Researcher: How does a binder grip a site where an exposed strand edge lies between a partly charged helix and a polar loop? It has to satisfy backbone groups, charges and greasy patches together. The target is a phage tail component protein.

Target sequence: MTLNDFLEAIAKKLIARWPVRHVFVNRIPAEADGNFYVRVIETTQEQKLDRRRVRTTRFEVCYLQADRDNLSFNTWLEAMLDDFETLSVFEKTEDGTDVFRSLRLTNIAANQDGDERFFSFRFDARLNFVITPDVIPSMYYLDQNNTIKSEV

Starting minibinder: HDPEDDELEDGPAGDMHVVAISREAARRLARIARRMAREDPAARLLRVRFYYPPPGEEGLVVLVVDMNSRRAVEAFERFLREIERVEREVAAQ

Here is the predicted structure of the unmutated complex.
Amino acid sequence: MTLNDFLEAIAKKLIARWPVRHVFVNRIPAEADGNFYVRVIETTQEQKLDRRRVRTTRFEVCYLQADRDNLSFNTWLEAMLDDFETLSVFEKTEDGTDVFRSLRLTNIAANQDGDERFFSFRFDARLNFVITPDVIPSMYYLDQNNTIKSEV
Amino acid sequence: HDPEDDELEDGPAGDMHVVAISREAARRLARIARRMAREDPAARLLRVRFYYPPPGEEGLVVLVVDMNSRRAVEAFERFLREIERVEREVAAQ
Repeated sequence: MTLNDFLEAIAKKLIARWPVRHVFVNRIPAEADGNFYVRVIETTQEQKLDRRRVRTTRFEVCYLQADRDNLSFNTWLEAMLDDFETLSVFEKTEDGTDVFRSLRLTNIAANQDGDERFFSFRFDARLNFVITPDVIPSMYYLDQNNTIKSEV
Repeated sequence: HDPEDDELEDGPAGDMHVVAISREAARRLARIARRMAREDPAARLLRVRFYYPPPGEEGLVVLVVDMNSRRAVEAFERFLREIERVEREVAAQ
């Protein structure tokens, strides 16, 4: 389970509620009016016994208001609080099965910058895992993911 | 953390874009992505995924495009512009 798996899950959750919006991860392109921006603020990892690790990642969801058709801060914040109690993350394992994880999100903080029409919603996701010392990454997966699957 | 560091174009990539689009837009963007991959080796580094509603259900297609290489940044930005262009064209019909 990677940081990009989390970012994708956050983004999918946002557009499920607001399908007319776009989600940009890490960097805002020139036209981010009325859209969401998601980034990793900080990642810490604690080394435990027997190859156990605890990774805590702080995410930020930003909303930049457009000229029209804006969410108010209170309306947006209530929806975010409702939707972001937990986060469900799916990843495909080496044997082709999907692993479903539901994580409680913590340390929620939300802010409004009225001068820049900028809303911020921040939270932590904590993942406990065991490192697998004999895993060899496959370059073939990357090449297949760069091609569009025939899905018509 | 300095917010201005997030604006660097050449830094670690803005490496994912997620959008809900119509089936028609998805078909056009699939063709565009295949063409880009043929014509530009850097575009082969993009990961372009389409998630369709279950069979028989109406709904939007979720498009996810991401990358893990700075060499793909120009191709990524080009594909984002194609998404917006296709959305405008489909909406105008």

Modeller: The structures and binding outcomes here are all computed, not measured. Binder Met16 and Val18 pair backbone to backbone with target Val25 and Val23. The binder's sheet also covers the target helix bearing Glu8, Lys12 and Ile15. Each mutant is built on and compared with the best design so far, the reference.

Researcher: Binder Arg49 forms a salt bridge with target Glu8. What's the likely effect of R49K?

Modeller: Likely a large loss in binding. No reliable pose emerges, so there are no contacts to inspect. Lysine keeps the charge, which suggests that arginine's reach or its forked hydrogen-bonding group matters.

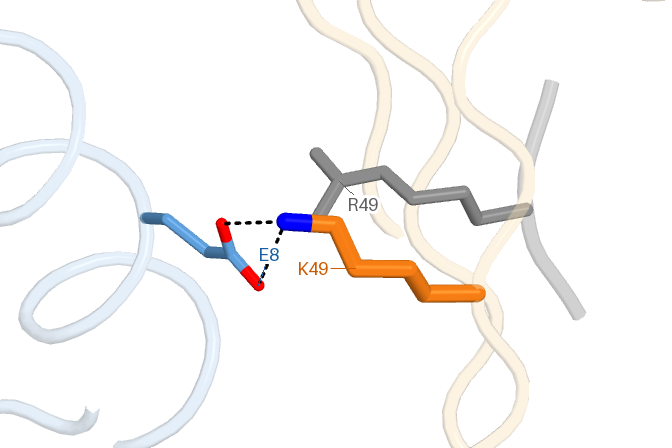
R49K beside target Glu8, with the old side chain gray, the new one orange and target residues blue. Throughout, dashed lines are the polar contacts of just the one model drawn; some don't hold up in repeat predictions, and the text doesn't count them.

Researcher: Binder Leu45 grazes target Asn146, and binder Glu87 hydrogen-bonds to target His22. In which direction do L45P and E87Q push binding?

Modeller: Sharply downward, in the prediction. Pro45 has no stable contact, Gln87 only brushes His22, and the pose shifts, costing binder His17 its bond to the target's Val23 backbone. Proline may disturb the second helix, or the amide may be a poorer partner for histidine; the effects can't be separated.

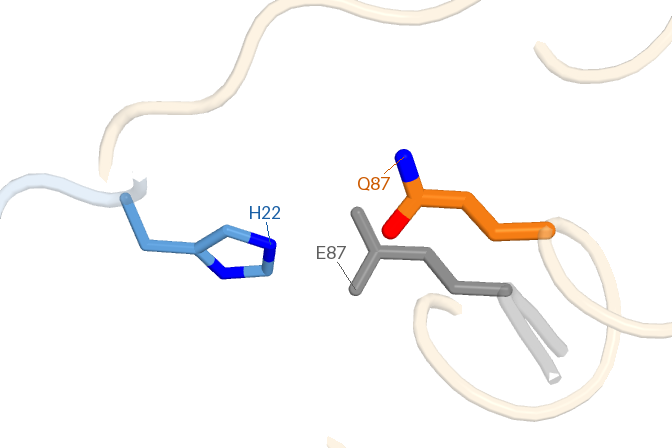
E87Q beside target His22.

Researcher: Binder Asp66, on the third strand, and Glu77, on the third helix, have no lasting target contacts. Which way do D66Q and E77D shift affinity?

Modeller: Upward; predicted affinity rises, and this mutant becomes the reference. Asp77 forms a salt bridge with target Arg27, while Gln66 grazes target Asn4. The pose shifts, and binder His17 loses its bond to the target backbone. The new bridge is a plausible cause, though either mutation could contribute.

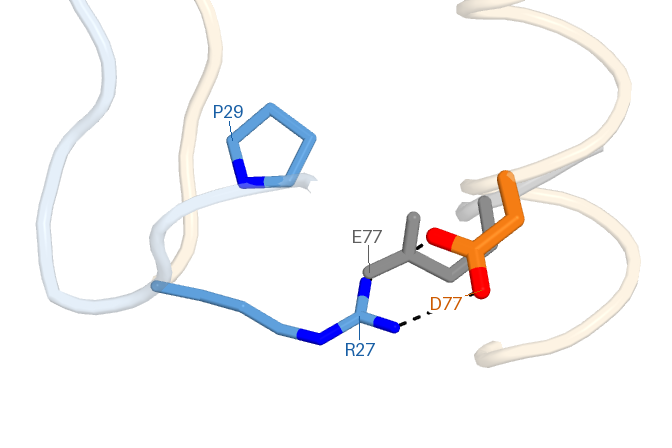
E77D with target Arg27 and Pro29.

Researcher: In a binder loop, Ala13 makes a backbone hydrogen bond to target Asn26, and Asp15 rests against target Arg27. With A13T and D15P, would the complex be more or less stable?

Modeller: More stable, as modelled, and both join the reference. Thr13 only skims Asn26, and Pro15 still lies against Arg27. The contacts don't explain the gain, though proline may stiffen the approach to the pairing strand.

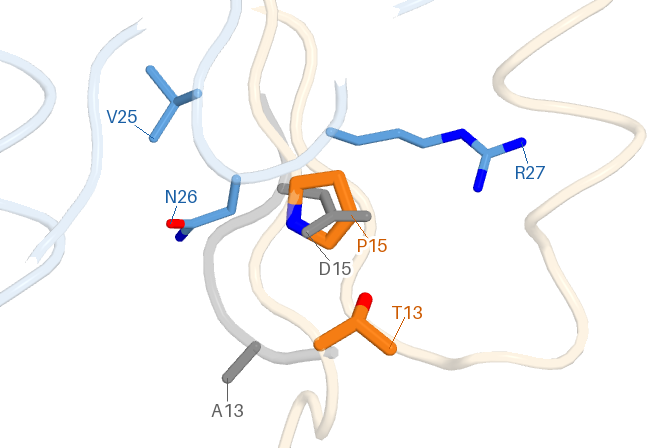
D15P and A13T with target Val25, Asn26 and Arg27.

Researcher: Binder Tyr51 hydrogen-bonds to target Glu8 and leans on target Lys12, while binder Asp77 bridges to target Arg27. Are Y51F and D77N tolerated without loss of affinity?

Modeller: No, predicted affinity is lost. Phe51 keeps the Lys12 contact but has no hydroxyl for Glu8, and Asn77 holds Arg27 by a hydrogen bond alone. In the shifted pose, binder Thr13 gains contacts with target Leu7 and Asn26, apparently too little to offset the weakened polar interactions.

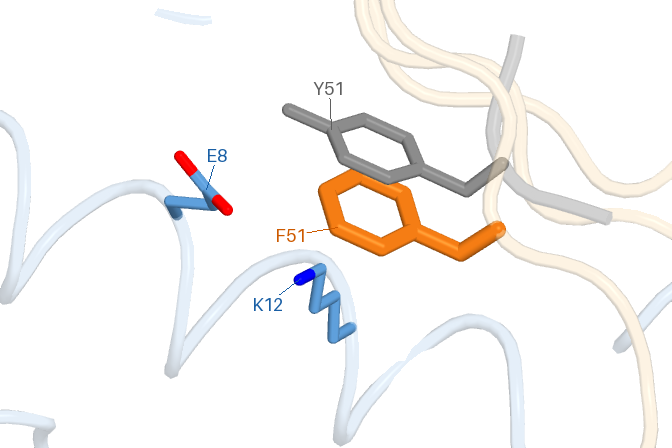
Y51F with target Glu8 and Lys12.

Researcher: Binder Ala20 sits against target Pro19, and Tyr51 engages target Glu8 and Lys12. What's the likely effect of A20Y with Y51H?

Modeller: Likely a large loss in binding, with no dependable pose. Tyrosine may be too bulky beside Pro19, or histidine too short to reach Glu8, but neither is tested alone.

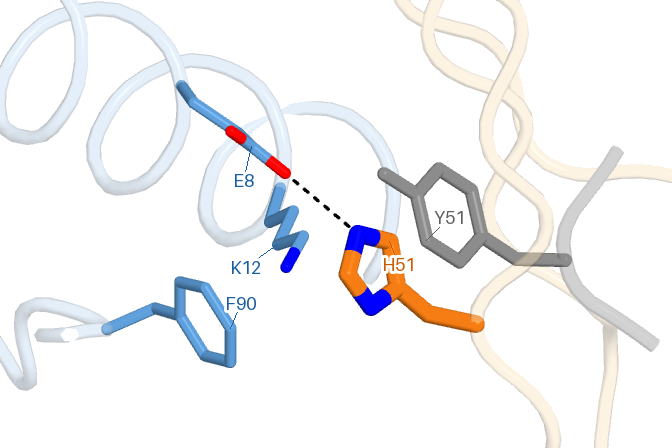
Y51H with target Glu8, Lys12 and Phe90.

Researcher: D77S alone replaces the binder aspartate paired with target Arg27. In which direction does it push binding?

Modeller: Steeply downward, by prediction. Ser77 makes no persistent target contact. It is probably too short, as well as uncharged, to hold the arginine.

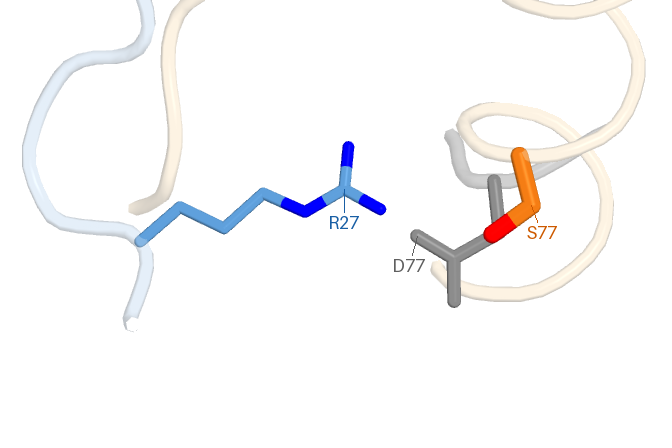
D77S beside target Arg27.

Researcher: Binder Leu60, in a loop, lightly touches target Pro19. Which way does affinity shift if L60V accompanies D77E, which lengthens the partner of target Arg27?

Modeller: Downward; computed affinity drops a long way. Val60 loses touch with the target. Glu77 keeps the salt bridge, but binder Phe76 no longer lies against Arg27. Either mutation could be responsible.

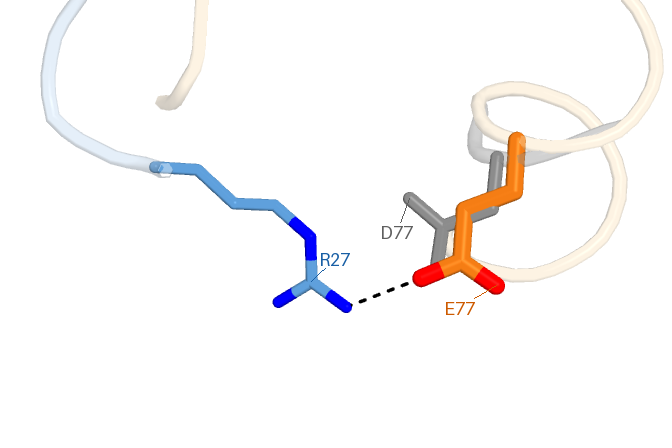
D77E beside target Arg27.

Researcher: If only D77E went in, changing that same partner of target Arg27, would the complex be more or less stable?

Modeller: Much less stable in the prediction, so the loss doesn't require L60V. The salt bridge persists, leaving the contacts without an explanation. I infer that geometry matters as well as charge, with the shorter aspartate holding Arg27 in a more favorable position.

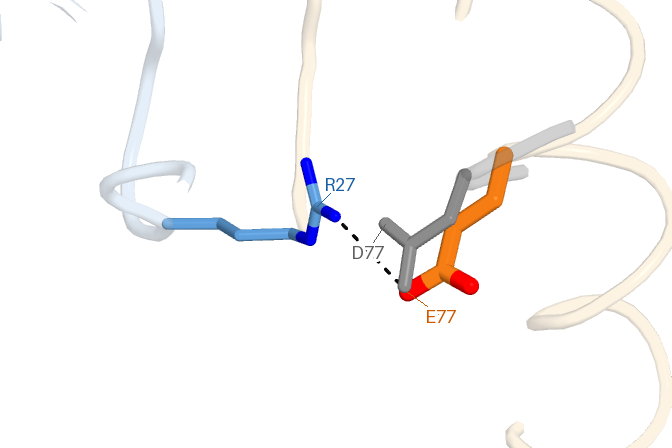
D77E on its own, with target Arg27.

Researcher: Binder His17 touches target His22 and Phe24, hydrogen-bonding to His22 and, in this reference, the Val23 backbone. Binder Val18 contacts target Ala11 and Ile15. Are H17F and V18I tolerated?

Modeller: No, much of the expected affinity is lost. The pose shifts, and Phe17 keeps the packing without the hydrogen bonds. Ile18 retains its backbone pairing and Ala11 but leaves Ile15. Lost polarity or added bulk may unsettle this strand.

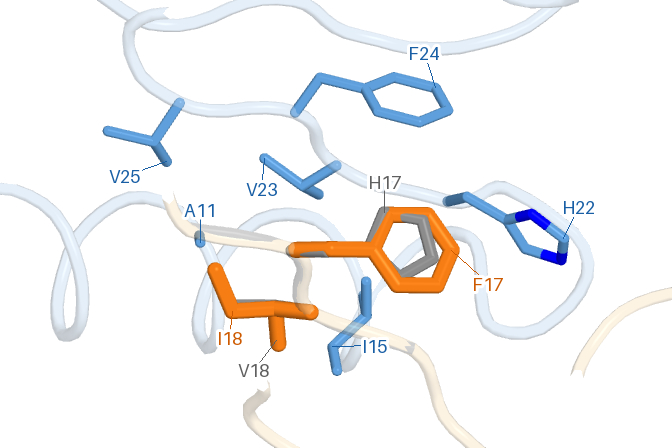
V18I and H17F with target Ala11, Ile15, His22, Val23, Phe24 and Val25.

Researcher: Gly14, in the binder loop, skims target Asn4, Val25 and Asn26. What's the likely effect of G14N?

Modeller: Likely no real change in predicted binding, so the reference keeps glycine. Asn14 makes a backbone hydrogen bond to Asn26, which may merely replace one to water.

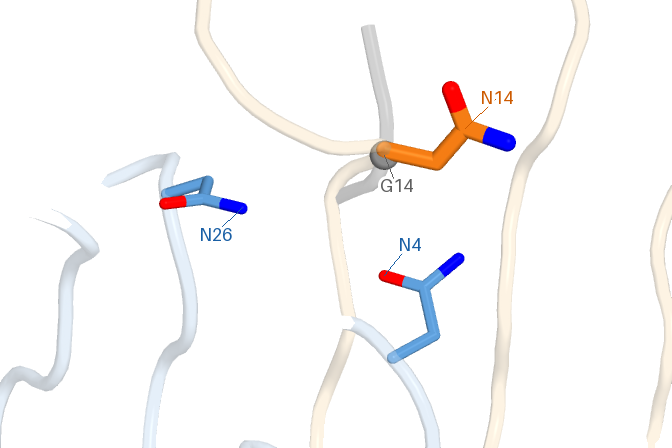
G14N with target Asn4 and Asn26.

Researcher: Binder Ala20 rests on target Pro19, and binder Glu87 bonds to target His22. In which direction do A20S and E87N push binding?

Modeller: Far downward, as computed. Ser20 only grazes target Ile15 and Pro19, and Asn87 scarcely reaches His22, although binder Pro12 gains contact with target Leu3. A hydroxyl may suit that nonpolar patch poorly. Both mutants lacking Glu87 fare badly, but each carries another mutation.

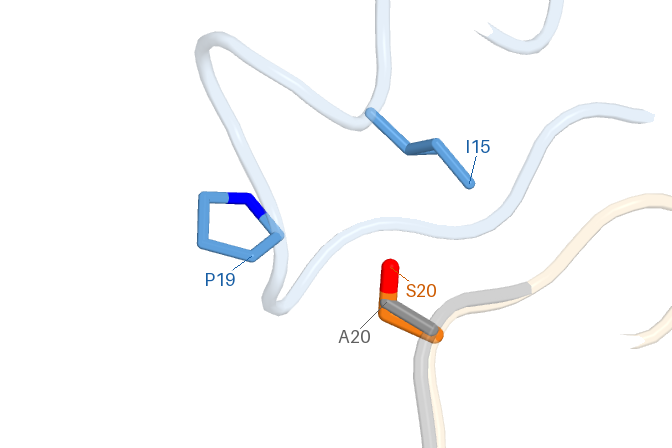
A20S with target Ile15 and Pro19.

Researcher: Binder Val64, on the third strand, lies against target Glu8, while binder Gly14 has only its glancing contacts. Predict the direction in which G14E and V64E shift affinity.

Modeller: Downward; modelled affinity drops. Glu14 brushes target Val25 and Asn26, and Glu64 puts a negative charge beside Glu8. That target residue swaps its salt bridge from binder Arg49 to Arg47, and binder Val62 comes off target Lys12. Repulsion is the likeliest cause, though V64E isn't isolated.

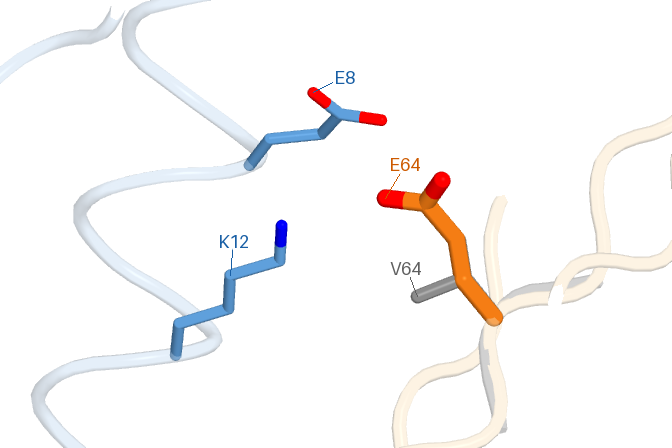
V64E with target Glu8 and Lys12.

Researcher: Binder Leu80, on the third helix, has no regular contact with the target. With L80Y, would the complex be more or less stable?

Modeller: More stable, by prediction, and this becomes the reference. Tyr80 settles against target His22, Phe24 and Pro29 and hydrogen-bonds to His22, which binder His17 gives up. The longer aromatic side chain seems to span a gap that leucine cannot, offering both a flat surface and a polar tip.

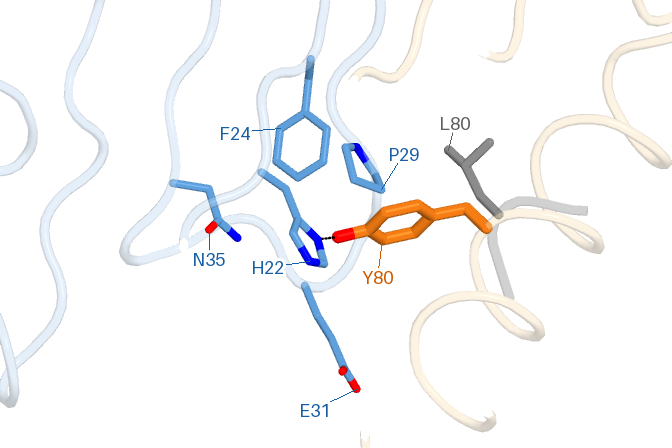
L80Y with target His22, Phe24, Pro29, Glu31 and Asn35.

Researcher: Binder Pro12, in the loop, just reaches target Leu3 and Val40. Is P12L tolerated without loss of affinity?

Modeller: Yes, with predicted affinity about unchanged, so it isn't carried forward. Leu12 nestles against Leu3 and makes a backbone hydrogen bond to target Asn4. A looser loop may cancel those gains.

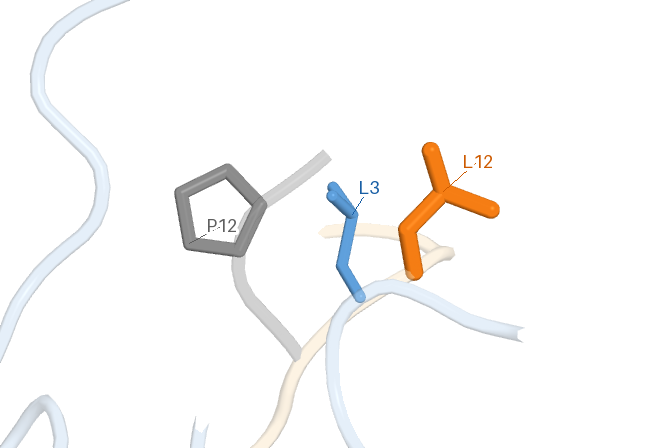
P12L beside target Leu3, with the old binder laid onto the new pose.

Researcher: Which design is best overall?

Modeller: The one carrying A13T, D15P, D66Q, E77D and L80Y, which is predicted to bind far better than the start.

Final sequence: HDPEDDELEDGPTGPMHVVAISREAARRLARIARRMAREDPAARLLRVRFYYPPPGEEGLVVLVVQMNSRRAVEAFDRFYREIERVEREVAAQ

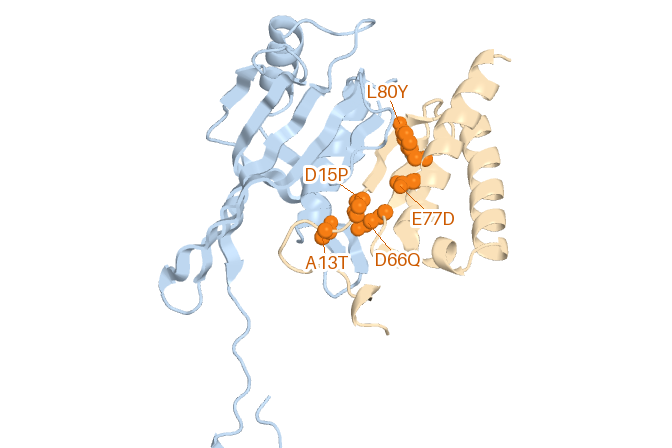
The final complex, with the target pale blue, the binder pale orange and side chains that differ from the start as orange spheres.

Researcher: What does this target want from a binder?

Modeller: The predictions favor strand pairing through binder Met16 and Val18, with compact nonpolar residues nearby at Ala20, Val62 and Val64. Target Glu8 is best served by binder Arg49 and probably the hydroxyl of Tyr51. On the binder's third helix, they favor a short acid at 77 for target Arg27, tyrosine at 80 for the patch around target His22, and probably glutamate at 87. Binder loop positions 12 and 14 allow some variation.

They argue against lysine at binder position 49 and serine or glutamate at 77. Less certainly, since the mutations come in pairs, they disfavor an acid beside target Glu8 and extra bulk at binder positions 17, 18 and 20. At the salt bridges, keeping the charge is not enough: length and shape appear to count too.